# Nanobody variants against primosomal replication protein N

Target, primosomal replication protein N from Betaproteobacteria: MSRNTVVLSGTLIAREDLRHTPAGMPALNFRIGHASEQVEAGRPRSVTLEIDGVALGEVAEKLSRTPMQGEYSFQGFLALRSRQSRLPVMHVNSFELNRG

Starting nanobody, numbered sequentially rather than by an antibody scheme: QVKLQQSGGGLVQPGGSLRLSCAASESIEGLILMGWYRQAPGNQRELVATISGTGYLNYADSVKGRFTISRDNAKNTVYLQMNNLEPGDTAVYYCNLLIGKPGKKPQTYWGQGTQVTVSS

Folding the sequences together gives this model.
């Protein structure tokens, strides 16, 4: 079974209004901002990154009410925005508040 | 550590313009989000406009097309240009800064607040 699982700590830096698909499924588009320090090839590296996110169903509803200022651990998978796009989007299946 | 100094508020007539400034006391490294919120008496603080570390812009629907957020990295300062002001824009405006530091929880800082009053 091929794996496509991403865990990313970040904040909500933008969030659209909660919408619904034609089938009535809640859907939310948002953007995640991330900053960390990683070790790569034995050397420290500061990493910043922003990535578009999408959530469906109960996760979308919950994220639509989630404070923008908090830090969260997002879990999901990556997919391209469309067949013709090179831009990845993180499809968020779950998230939880990071305690400091 | 980081202090935010706001300026530029005041009293204007409807249709007028104001420019708000928010200067950080230090170089802003690891910027995640910076922007403006506002609070009118009896209301909760609400988002007005934000700019991300990569320049991604977000505006409240009520201010789209009238307000413009911008950044001057050399001065560690963010600006809010407010045009075509309406009485409903009357509020205390707060600058907000969210910074990510490697290995640490993101740090949030608030400015002291600047009163904006739009009245005839």
């Amino acid at each position: 079974m091929s794996r496509n699982t991403v865990v990313l700590s970040g904040t909500l830096i933008a969030r659209e209004d909660l919408r619904h698909t034609p089938a009535g499924m809640p859907a939310l588009n948002f953007r995640i901002g991330h900053a960390s320090e990683q070790v790569e090839a034995g050397r420290p590296r500061s990493v910043t990154l922003e990535i578009d996110g999408v959530a469906l169903g109960e996760v979308a509803e919950k994220l639509s009410r989630t404070p923008m200022q908090g830090e969260y651990s997002f879990q999901g998978f990556l997919a391209l925005r469309s067949r013709q796009s090179r831009l990845p989007v993180m499809h968020v299946n779950s998230f939880e508040l990071n305690r400091g | 550590q980081v202090k935010l100094q706001q300026s530029g508020g005041g009293l204007v007539q409807p249709g007028g313009s104001l420019r708000l400034s928010c200067a950080a006391s230090e170089s802003i490294e690891g910027l995640i989000l910076m922007g403006w919120y506002r609070q009118a008496p009896g209301n909760q603080r609400e988002l007005v406009a934000t700019i991300s570390g990569t320049g991604y812009l977000n505006y409240a629907d009520s201010v789209k097309g009238r307000f413009t957020i911008s950044r001057d990295n050399a001065k560690n300062t963010v600006y809010l240009q407010m045009n075509n002001l309406e009485p409903g824009d009357t509020a205390v405006y707060y600058c907000n800064l969210l910074i990510g530091k490697p290995g640490k929880k993101p740090q949030t800082y608030w400015g002291q607040g600047t009163q904006v009053t739009v009245s005839s």

All structures and binding effects described here are computed, not measured.

## Y56R and P102V

The binder bearing Y56R in CDR2 and P102V in CDR3 is predicted to stick to the target less well than the starting design. One swap trades an aromatic ring for a positive charge, and the other frees the backbone from proline's constraint. Neither design has a reliable pose, so contacts cannot explain the difference.

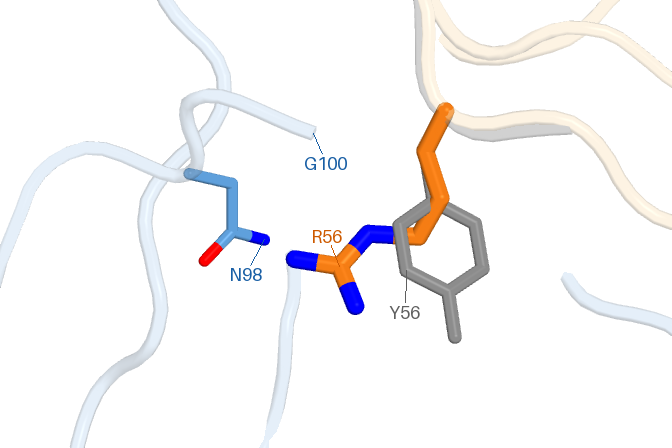
Y56R near target Asn98 and Gly100, with the old binder laid onto the new pose, the old side chain in gray, the new one in orange and target residues in blue. Dashes in these pictures mark polar contacts in a single prediction; the text follows the consensus of the predictions, so the two can differ.

## N58T and N96D

Relative to the starting design, N58T in CDR2 with N96D in CDR3 seems to disfavor complex formation in the model. Two neutral amides give way to a branched hydroxyl side chain and an acid. The binder's placement remains uncertain, leaving no contact to blame.

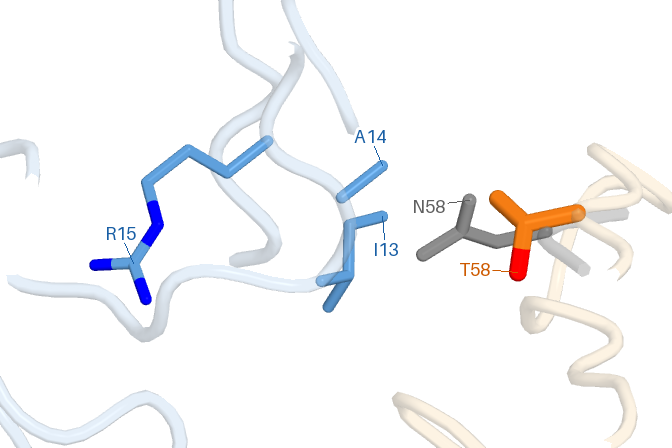
N58T with target Ile13, Ala14 and Arg15.

## I32T, S52Y and T54R

The variant combining I32T in CDR1 with S52Y and T54R in CDR2 may well bind less tightly than the starting design, by prediction. CDR1 becomes more polar, while CDR2 gains bulk and charge. Again there is no trustworthy pose to interpret, and the starting sequence stays.

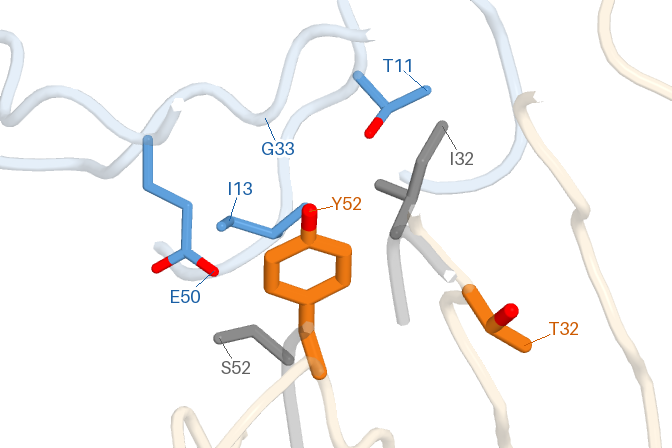
S52Y and I32T with target Thr11, Ile13, Gly33 and Glu50.

## G100W, G103H and K105R

Under G100W, G103H and K105R, all in CDR3, predicted affinity goes up sharply. A defined pose appears where there was none. The binder's Trp100 lies against target Ala35, Ser36 and Ser46, and its His103 hydrogen-bonds to target Glu37. Its Arg105 forms a salt bridge with target Glu71 and reaches the target's C-terminal end, hydrogen-bonding to the backbone of Asn98 and touching Gly100.

Small strand residues plausibly leave room for a broad ring, and arginine can serve an acid and a backbone carbonyl at once. Removing two glycines may also steady the loop. The credit cannot be divided, and all three swaps are carried forward in the best design so far.

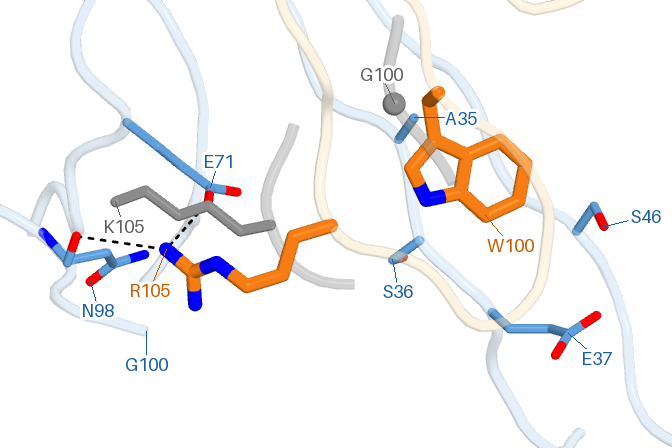
K105R and G100W with target Ala35, Ser36, Glu37, Ser46, Glu71, Asn98 and Gly100.

## L33N, L98V and P106K

According to the prediction, the variant with L33N in CDR1 and L98V and P106K in CDR3 binds worse than the best design so far. Binder Asn33 still rests on target Ile13, but Val98 loses leucine's steady contact with target Thr11. Where Pro106 lay against target Glu71, lysine makes a salt bridge, along with hydrogen bonds to target Thr11 and the Gln69 backbone.

Elsewhere, binder Arg105 loses its own bridge to Glu71, His103 loses its bond to target Glu37, and Trp100 leaves target Ser46. The new polar contacts may therefore come at the expense of existing ones, though no one swap can be singled out.

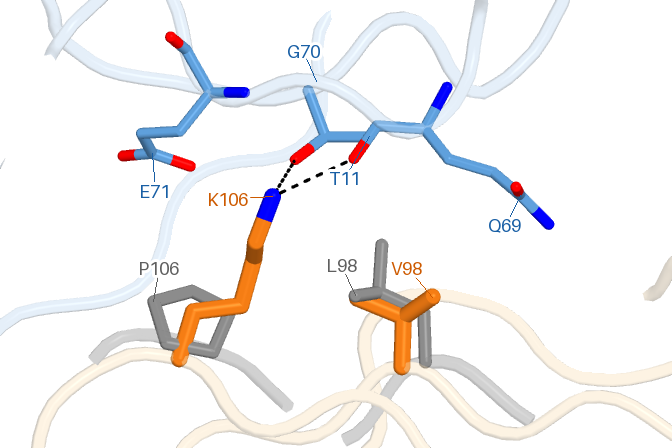
P106K and L98V with target Thr11, Gln69, Gly70 and Glu71.

## Y56R

The binder bearing only Y56R is expected to stick to the target far worse than the best design so far. Tyr56 in CDR2 packs against target Ala14 and Arg31, and with arginine the pose is no longer dependable. A likely reason is that a flat, neutral ring can lie along Arg31, whereas a second arginine is flexible and brings a like charge.

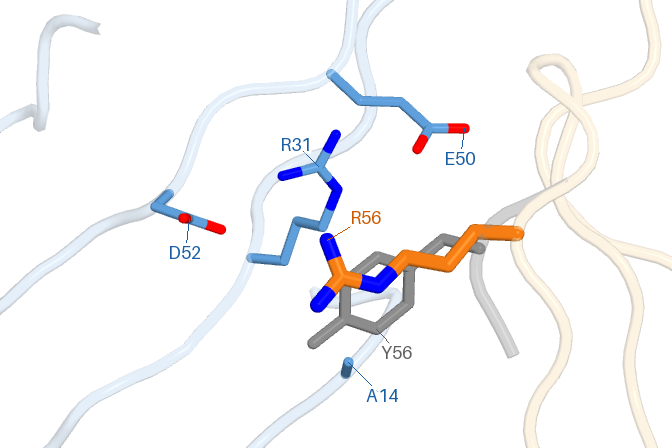
Y56R with target Ala14, Arg31, Glu50 and Asp52.

## N58Y and W100K

Relative to the best design so far, N58Y with W100K seems to strongly disfavor the modelled complex. Binder Asn58 had touched target Ala14, and Trp100 had covered target Ala35, Ser36 and Ser46. The variant has no clear placement. Lysine may be a poor substitute for the ring's flat surface, but extra bulk at 58 could also contribute.

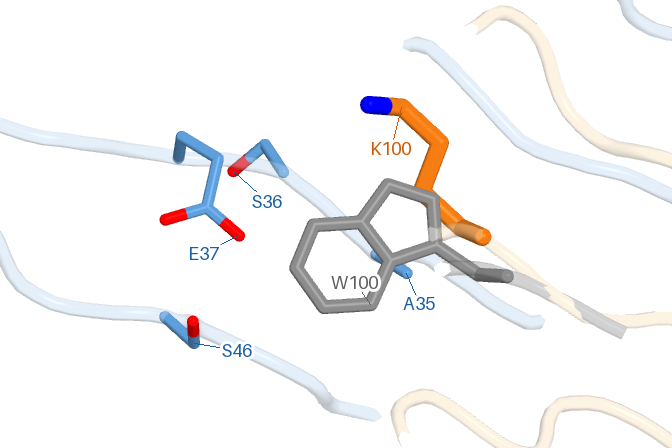
W100K with target Ala35, Ser36, Glu37 and Ser46.

## I32D, Y56S and N96D

The variant with I32D, Y56S and N96D may well bind far less tightly than the best design so far, the model suggests. Before the swaps, binder Ile32 only grazes target Thr11, Ile13 and Ala35, and Asn96 just reaches target Gln69. Afterward the pose is unresolved. Serine removes the ring that lay on target Ala14 and Arg31, and the two new acids may be costly to shield from water.

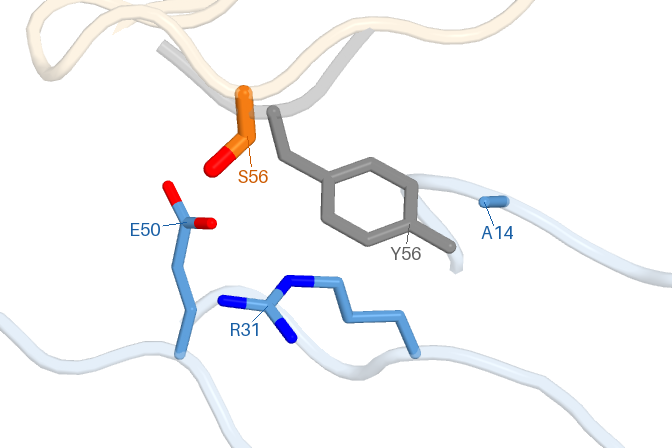
Y56S with target Ala14, Arg31 and Glu50, the variant laid onto the earlier design's pose.

## S52K

Under S52K, computed affinity goes down steeply. Ser52 in CDR2 hydrogen-bonds to target Glu50, and the lysine variant has no reliable pose. Although lysine complements an acid in charge, this position probably needs a short side chain that puts its donor in just the right place.

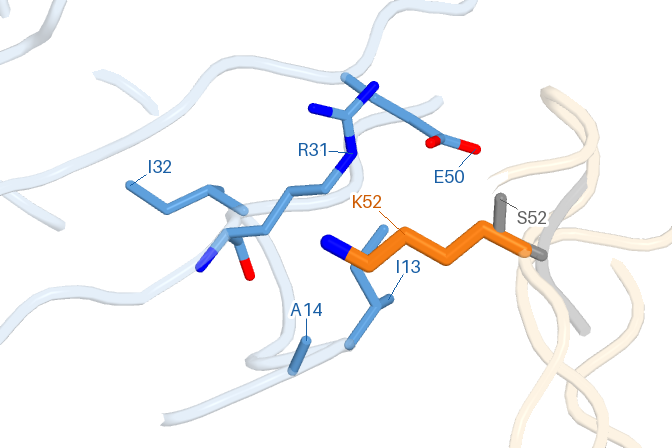
S52K with target Ile13, Ala14, Arg31 and Glu50, the variant laid onto the earlier design's pose.

## N58L, W100N and R105H

According to the prediction, the N58L, W100N and R105H variant binds far worse than the best design so far. With no credible pose, the binder's former contacts cannot be traced: Asn58 on target Ala14, Trp100 on the Ala35 patch, and Arg105 on Glu71 and the C-terminal end. Asparagine offers much less surface than tryptophan, and histidine lacks arginine's reach and dependable charge. Either change could matter, as could the leucine.

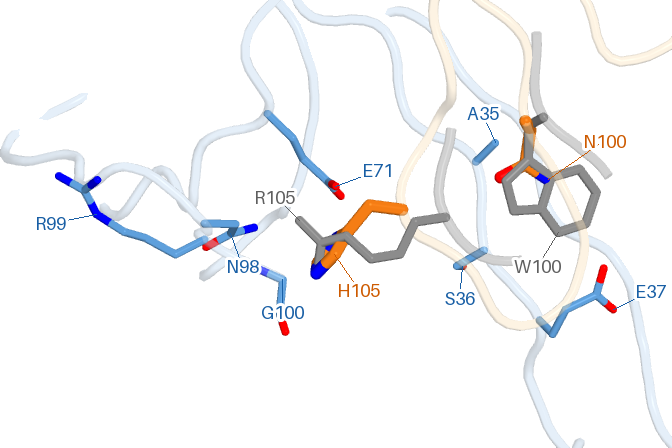
R105H and W100N with target Ala35, Ser36, Glu37, Glu71, Asn98, Arg99 and Gly100.

## L33V, S52G and P102F

The binder bearing L33V, S52G and P102F is predicted to stick far worse than the best design so far. Its Leu33 had packed against target Ile13, Ser52 had bonded to Glu50, and Pro102 had only brushed Glu37 and Ser46. The pose is now uncertain. Glycine removes the bonding hydroxyl, valine shortens a nonpolar contact and phenylalanine may reshape CDR3, but their effects cannot be separated.

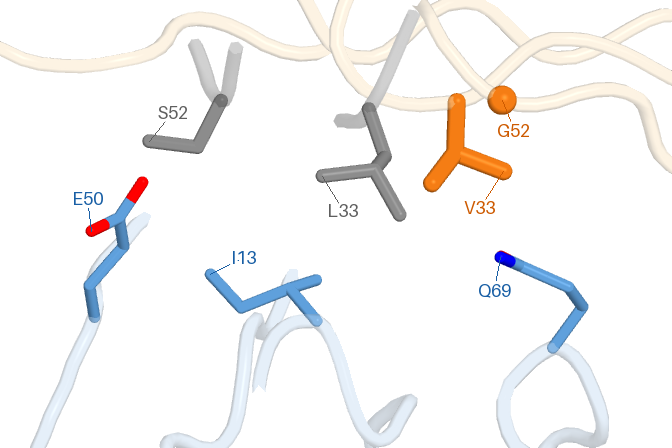
L33V and S52G with target Ile13, Glu50 and Gln69.

## L98V

Relative to the best design so far, L98V by itself is predicted to favor complex formation. Binder Leu98 packed against target Thr11, which valine hardly reaches, while nearby binder Asn96 gains a hydrogen bond to target Gln69. A side chain branched close to the backbone may let the base of CDR3 settle more favorably.

The result also suggests that the earlier loss with L33N, L98V and P106K involved the other two swaps. Val98 is carried forward.

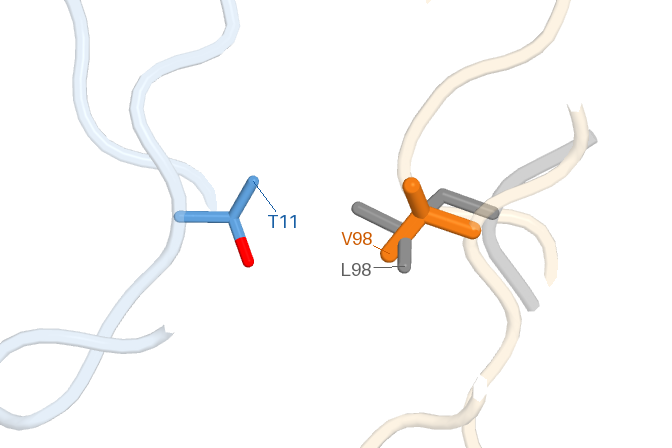
L98V with target Thr11.

## L33A and Y56R

The L33A and Y56R variant may well bind far less tightly than the best design so far, judging by the prediction. It gives up the leucine on target Ile13 and the ring on target Ala14 and Arg31, and no convincing pose remains. Y56R already caused a large predicted loss alone, so little can be learned about alanine at 33.

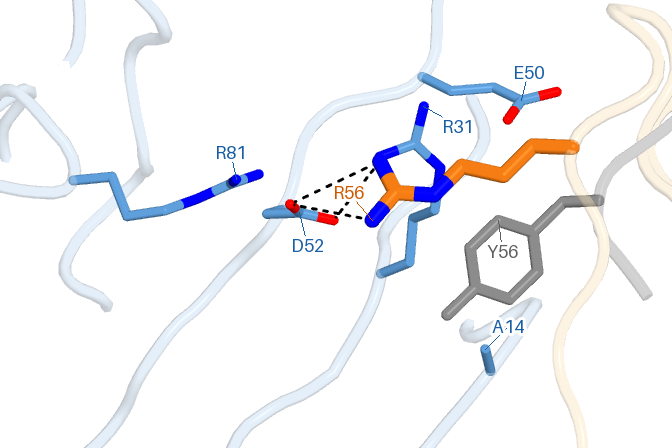
Y56R with target Ala14, Arg31, Glu50, Asp52 and Arg81.

## P106A

Under P106A, predicted affinity goes down. Binder Pro106 rests against target Glu71, whereas alanine makes only glancing contact with Glu71 and Thr11. Farther along CDR3, Trp100 gains a hydrogen bond to the target's Ala35 backbone but leaves Ser46, and His103 loses its bond to target Glu37.

The same two losses appeared in the variant containing P106K. Proline therefore probably helps hold the loop in shape, in addition to making its own contact.

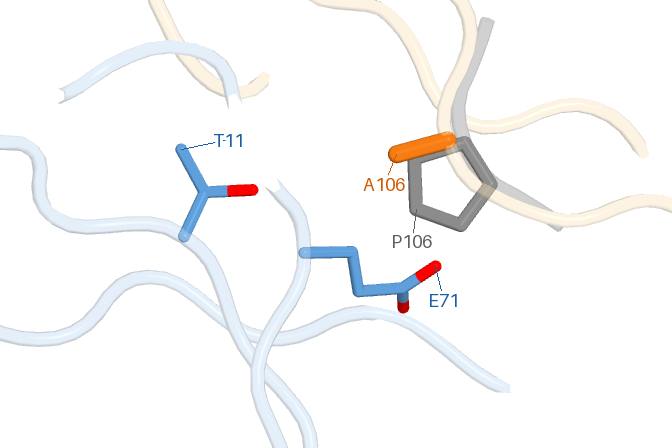
P106A with target Thr11 and Glu71.

## I32F and S52D

According to the prediction, the I32F and S52D variant binds far worse than the best design so far. In that design, binder Ile32 sits against target Gly33 and Ala35, and Ser52 bonds to target Glu50. The variant cannot be placed with confidence. Aspartate would face Glu50 with a like charge instead of a donor, and phenylalanine may be too large for the space at 32.

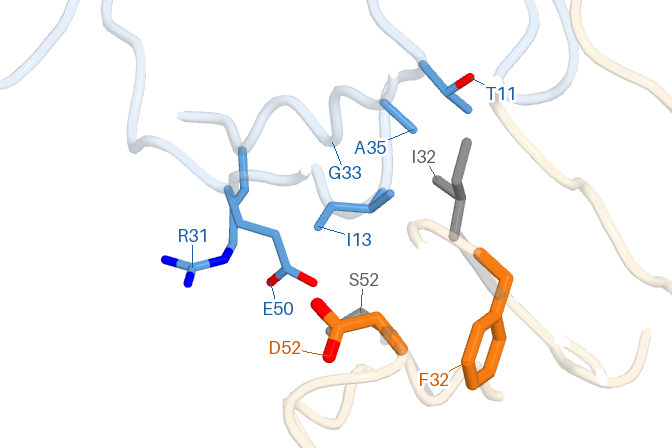
I32F and S52D with target Thr11, Ile13, Arg31, Gly33, Ala35 and Glu50, the variant laid onto the earlier design's pose.

## T54D

The binder bearing T54D is expected to stick about as well as the best design so far. Thr54 in CDR2 packs against target Glu50 and hydrogen-bonds to it through both backbone and side chain. Aspartate keeps the packing and the backbone bond, but replaces the side-chain bond with a nearby like charge.

The contacts do not explain why this costs so little, although the backbone bond may be the one that matters most. Thr54 stays.

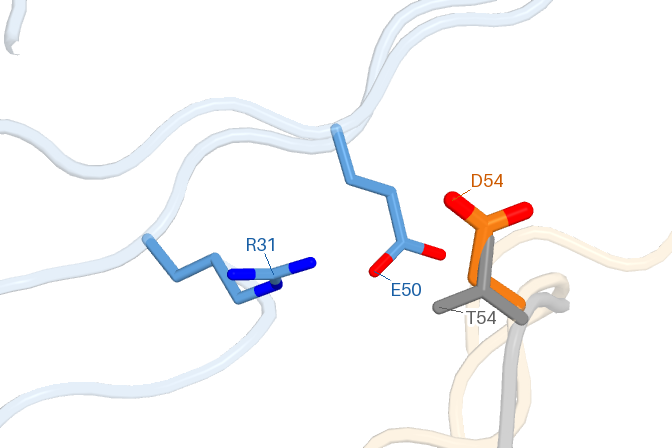
T54D with target Arg31 and Glu50.

## I32F, S52V and W100D

Relative to the best design so far, I32F with S52V and W100D seems to strongly disfavor the predicted complex. Binder Ile32 had lain on target Gly33 and Ala35, Ser52 had bonded to Glu50, and Trp100 had spread over Ala35, Ser36, Glu37 and Ser46. No dependable pose survives. Valine's side chain cannot hydrogen-bond, aspartate would put an acid near Glu37, and phenylalanine adds bulk, so several causes are plausible.

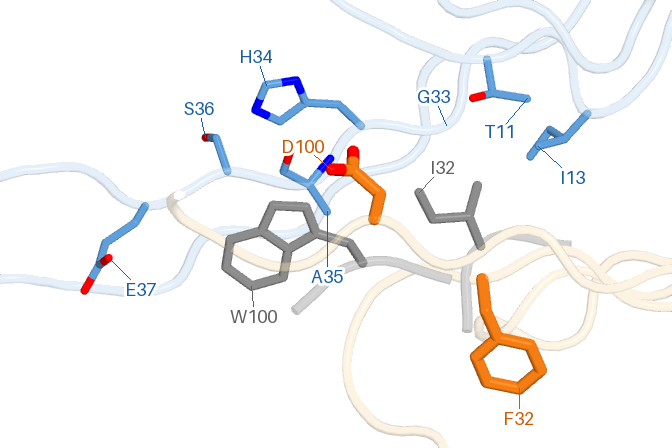
W100D and I32F with target Thr11, Ile13, Gly33, Ala35, Ser36 and Glu37, the variant laid onto the earlier design's pose.

## G53S, Y56W and N58S

The variant with G53S, Y56W and N58S, all in CDR2, may well bind far less tightly than the best design so far, by prediction. The binder's Gly53 backbone had bonded to target Glu50, Tyr56 had packed on Ala14 and Arg31, and Asn58 had touched Ala14. The pose becomes unreliable even with an aromatic ring still at 56. The loop may need glycine's backbone freedom, or tryptophan or the shorter Ser58 may fit poorly.

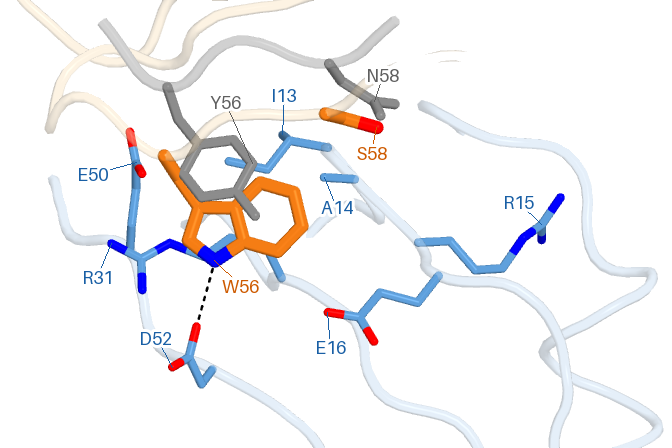
Y56W and N58S with target Ile13, Ala14, Arg15, Arg31 and Glu50.

## T54S and V98I

Under T54S and V98I, predicted affinity goes up. Binder Ser54 keeps threonine's packing and its backbone and side-chain bonds to target Glu50. Binder Ile98 packs against target Thr11 and Gln69, where valine only skimmed Thr11.

Isoleucine keeps valine's branching and adds reach, which could explain the gain, but neither swap is tested alone. Both are kept.

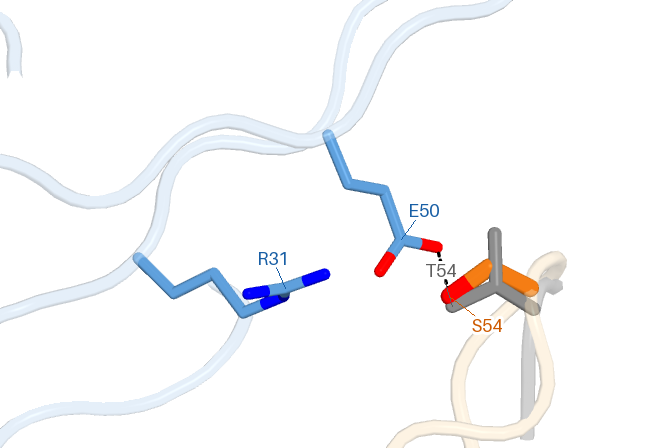
T54S with target Arg31 and Glu50.

## The best design and what the target favors

The best design overall carries T54S, L98I, G100W, G103H and K105R relative to the start: QVKLQQSGGGLVQPGGSLRLSCAASESIEGLILMGWYRQAPGNQRELVATISGSGYLNYADSVKGRFTISRDNAKNTVYLQMNNLEPGDTAVYYCNLIIWKPHKRPQTYWGQGTQVTVSS

It is predicted to bind far better than the starting nanobody, with moderate confidence in the modelled interface.

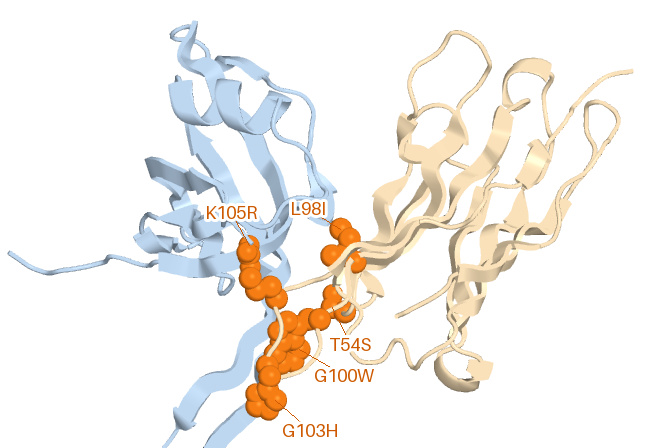
The whole final complex, with the target in pale blue, the binder in pale orange and the side chains that differ from the start as orange spheres.

In CDR3, the predictions favor a broad ring at 100 over target Ala35, Ser36, Glu37 and Ser46, a hydrogen-bonding side chain at 103 for Glu37, and a long cation at 105 for Glu71 and the backbone of Asn98 and Arg99. Tryptophan, histidine and arginine fill these roles, though their benefit is established only as a group. Proline is preferred at 106, and a nonpolar, β-branched residue at 98 beside target Thr11 and Gln69. Target Gln69 also takes hydrogen bonds from binder Asn96 and framework Tyr37, and packing from Thr108 and framework Trp110.

In CDR2, the predictions favor small residues at 52 to 54 that hydrogen-bond to target Glu50, with serine at 52 and more latitude at 54. Tyrosine suits position 56, against target Ala14 and Arg31. In CDR1, Leu33 supplies a nonpolar contact with target Ile13, although no variant tests it alone.

The clearest swaps to avoid are arginine at 56, lysine at 52 and alanine at 106. Variants that replace Trp100 or Ile32 also fare poorly, always alongside other changes. Adding a positive charge near a target acid is not enough by itself: the predictions favor side chains that fit the available space and preserve the contacts around them.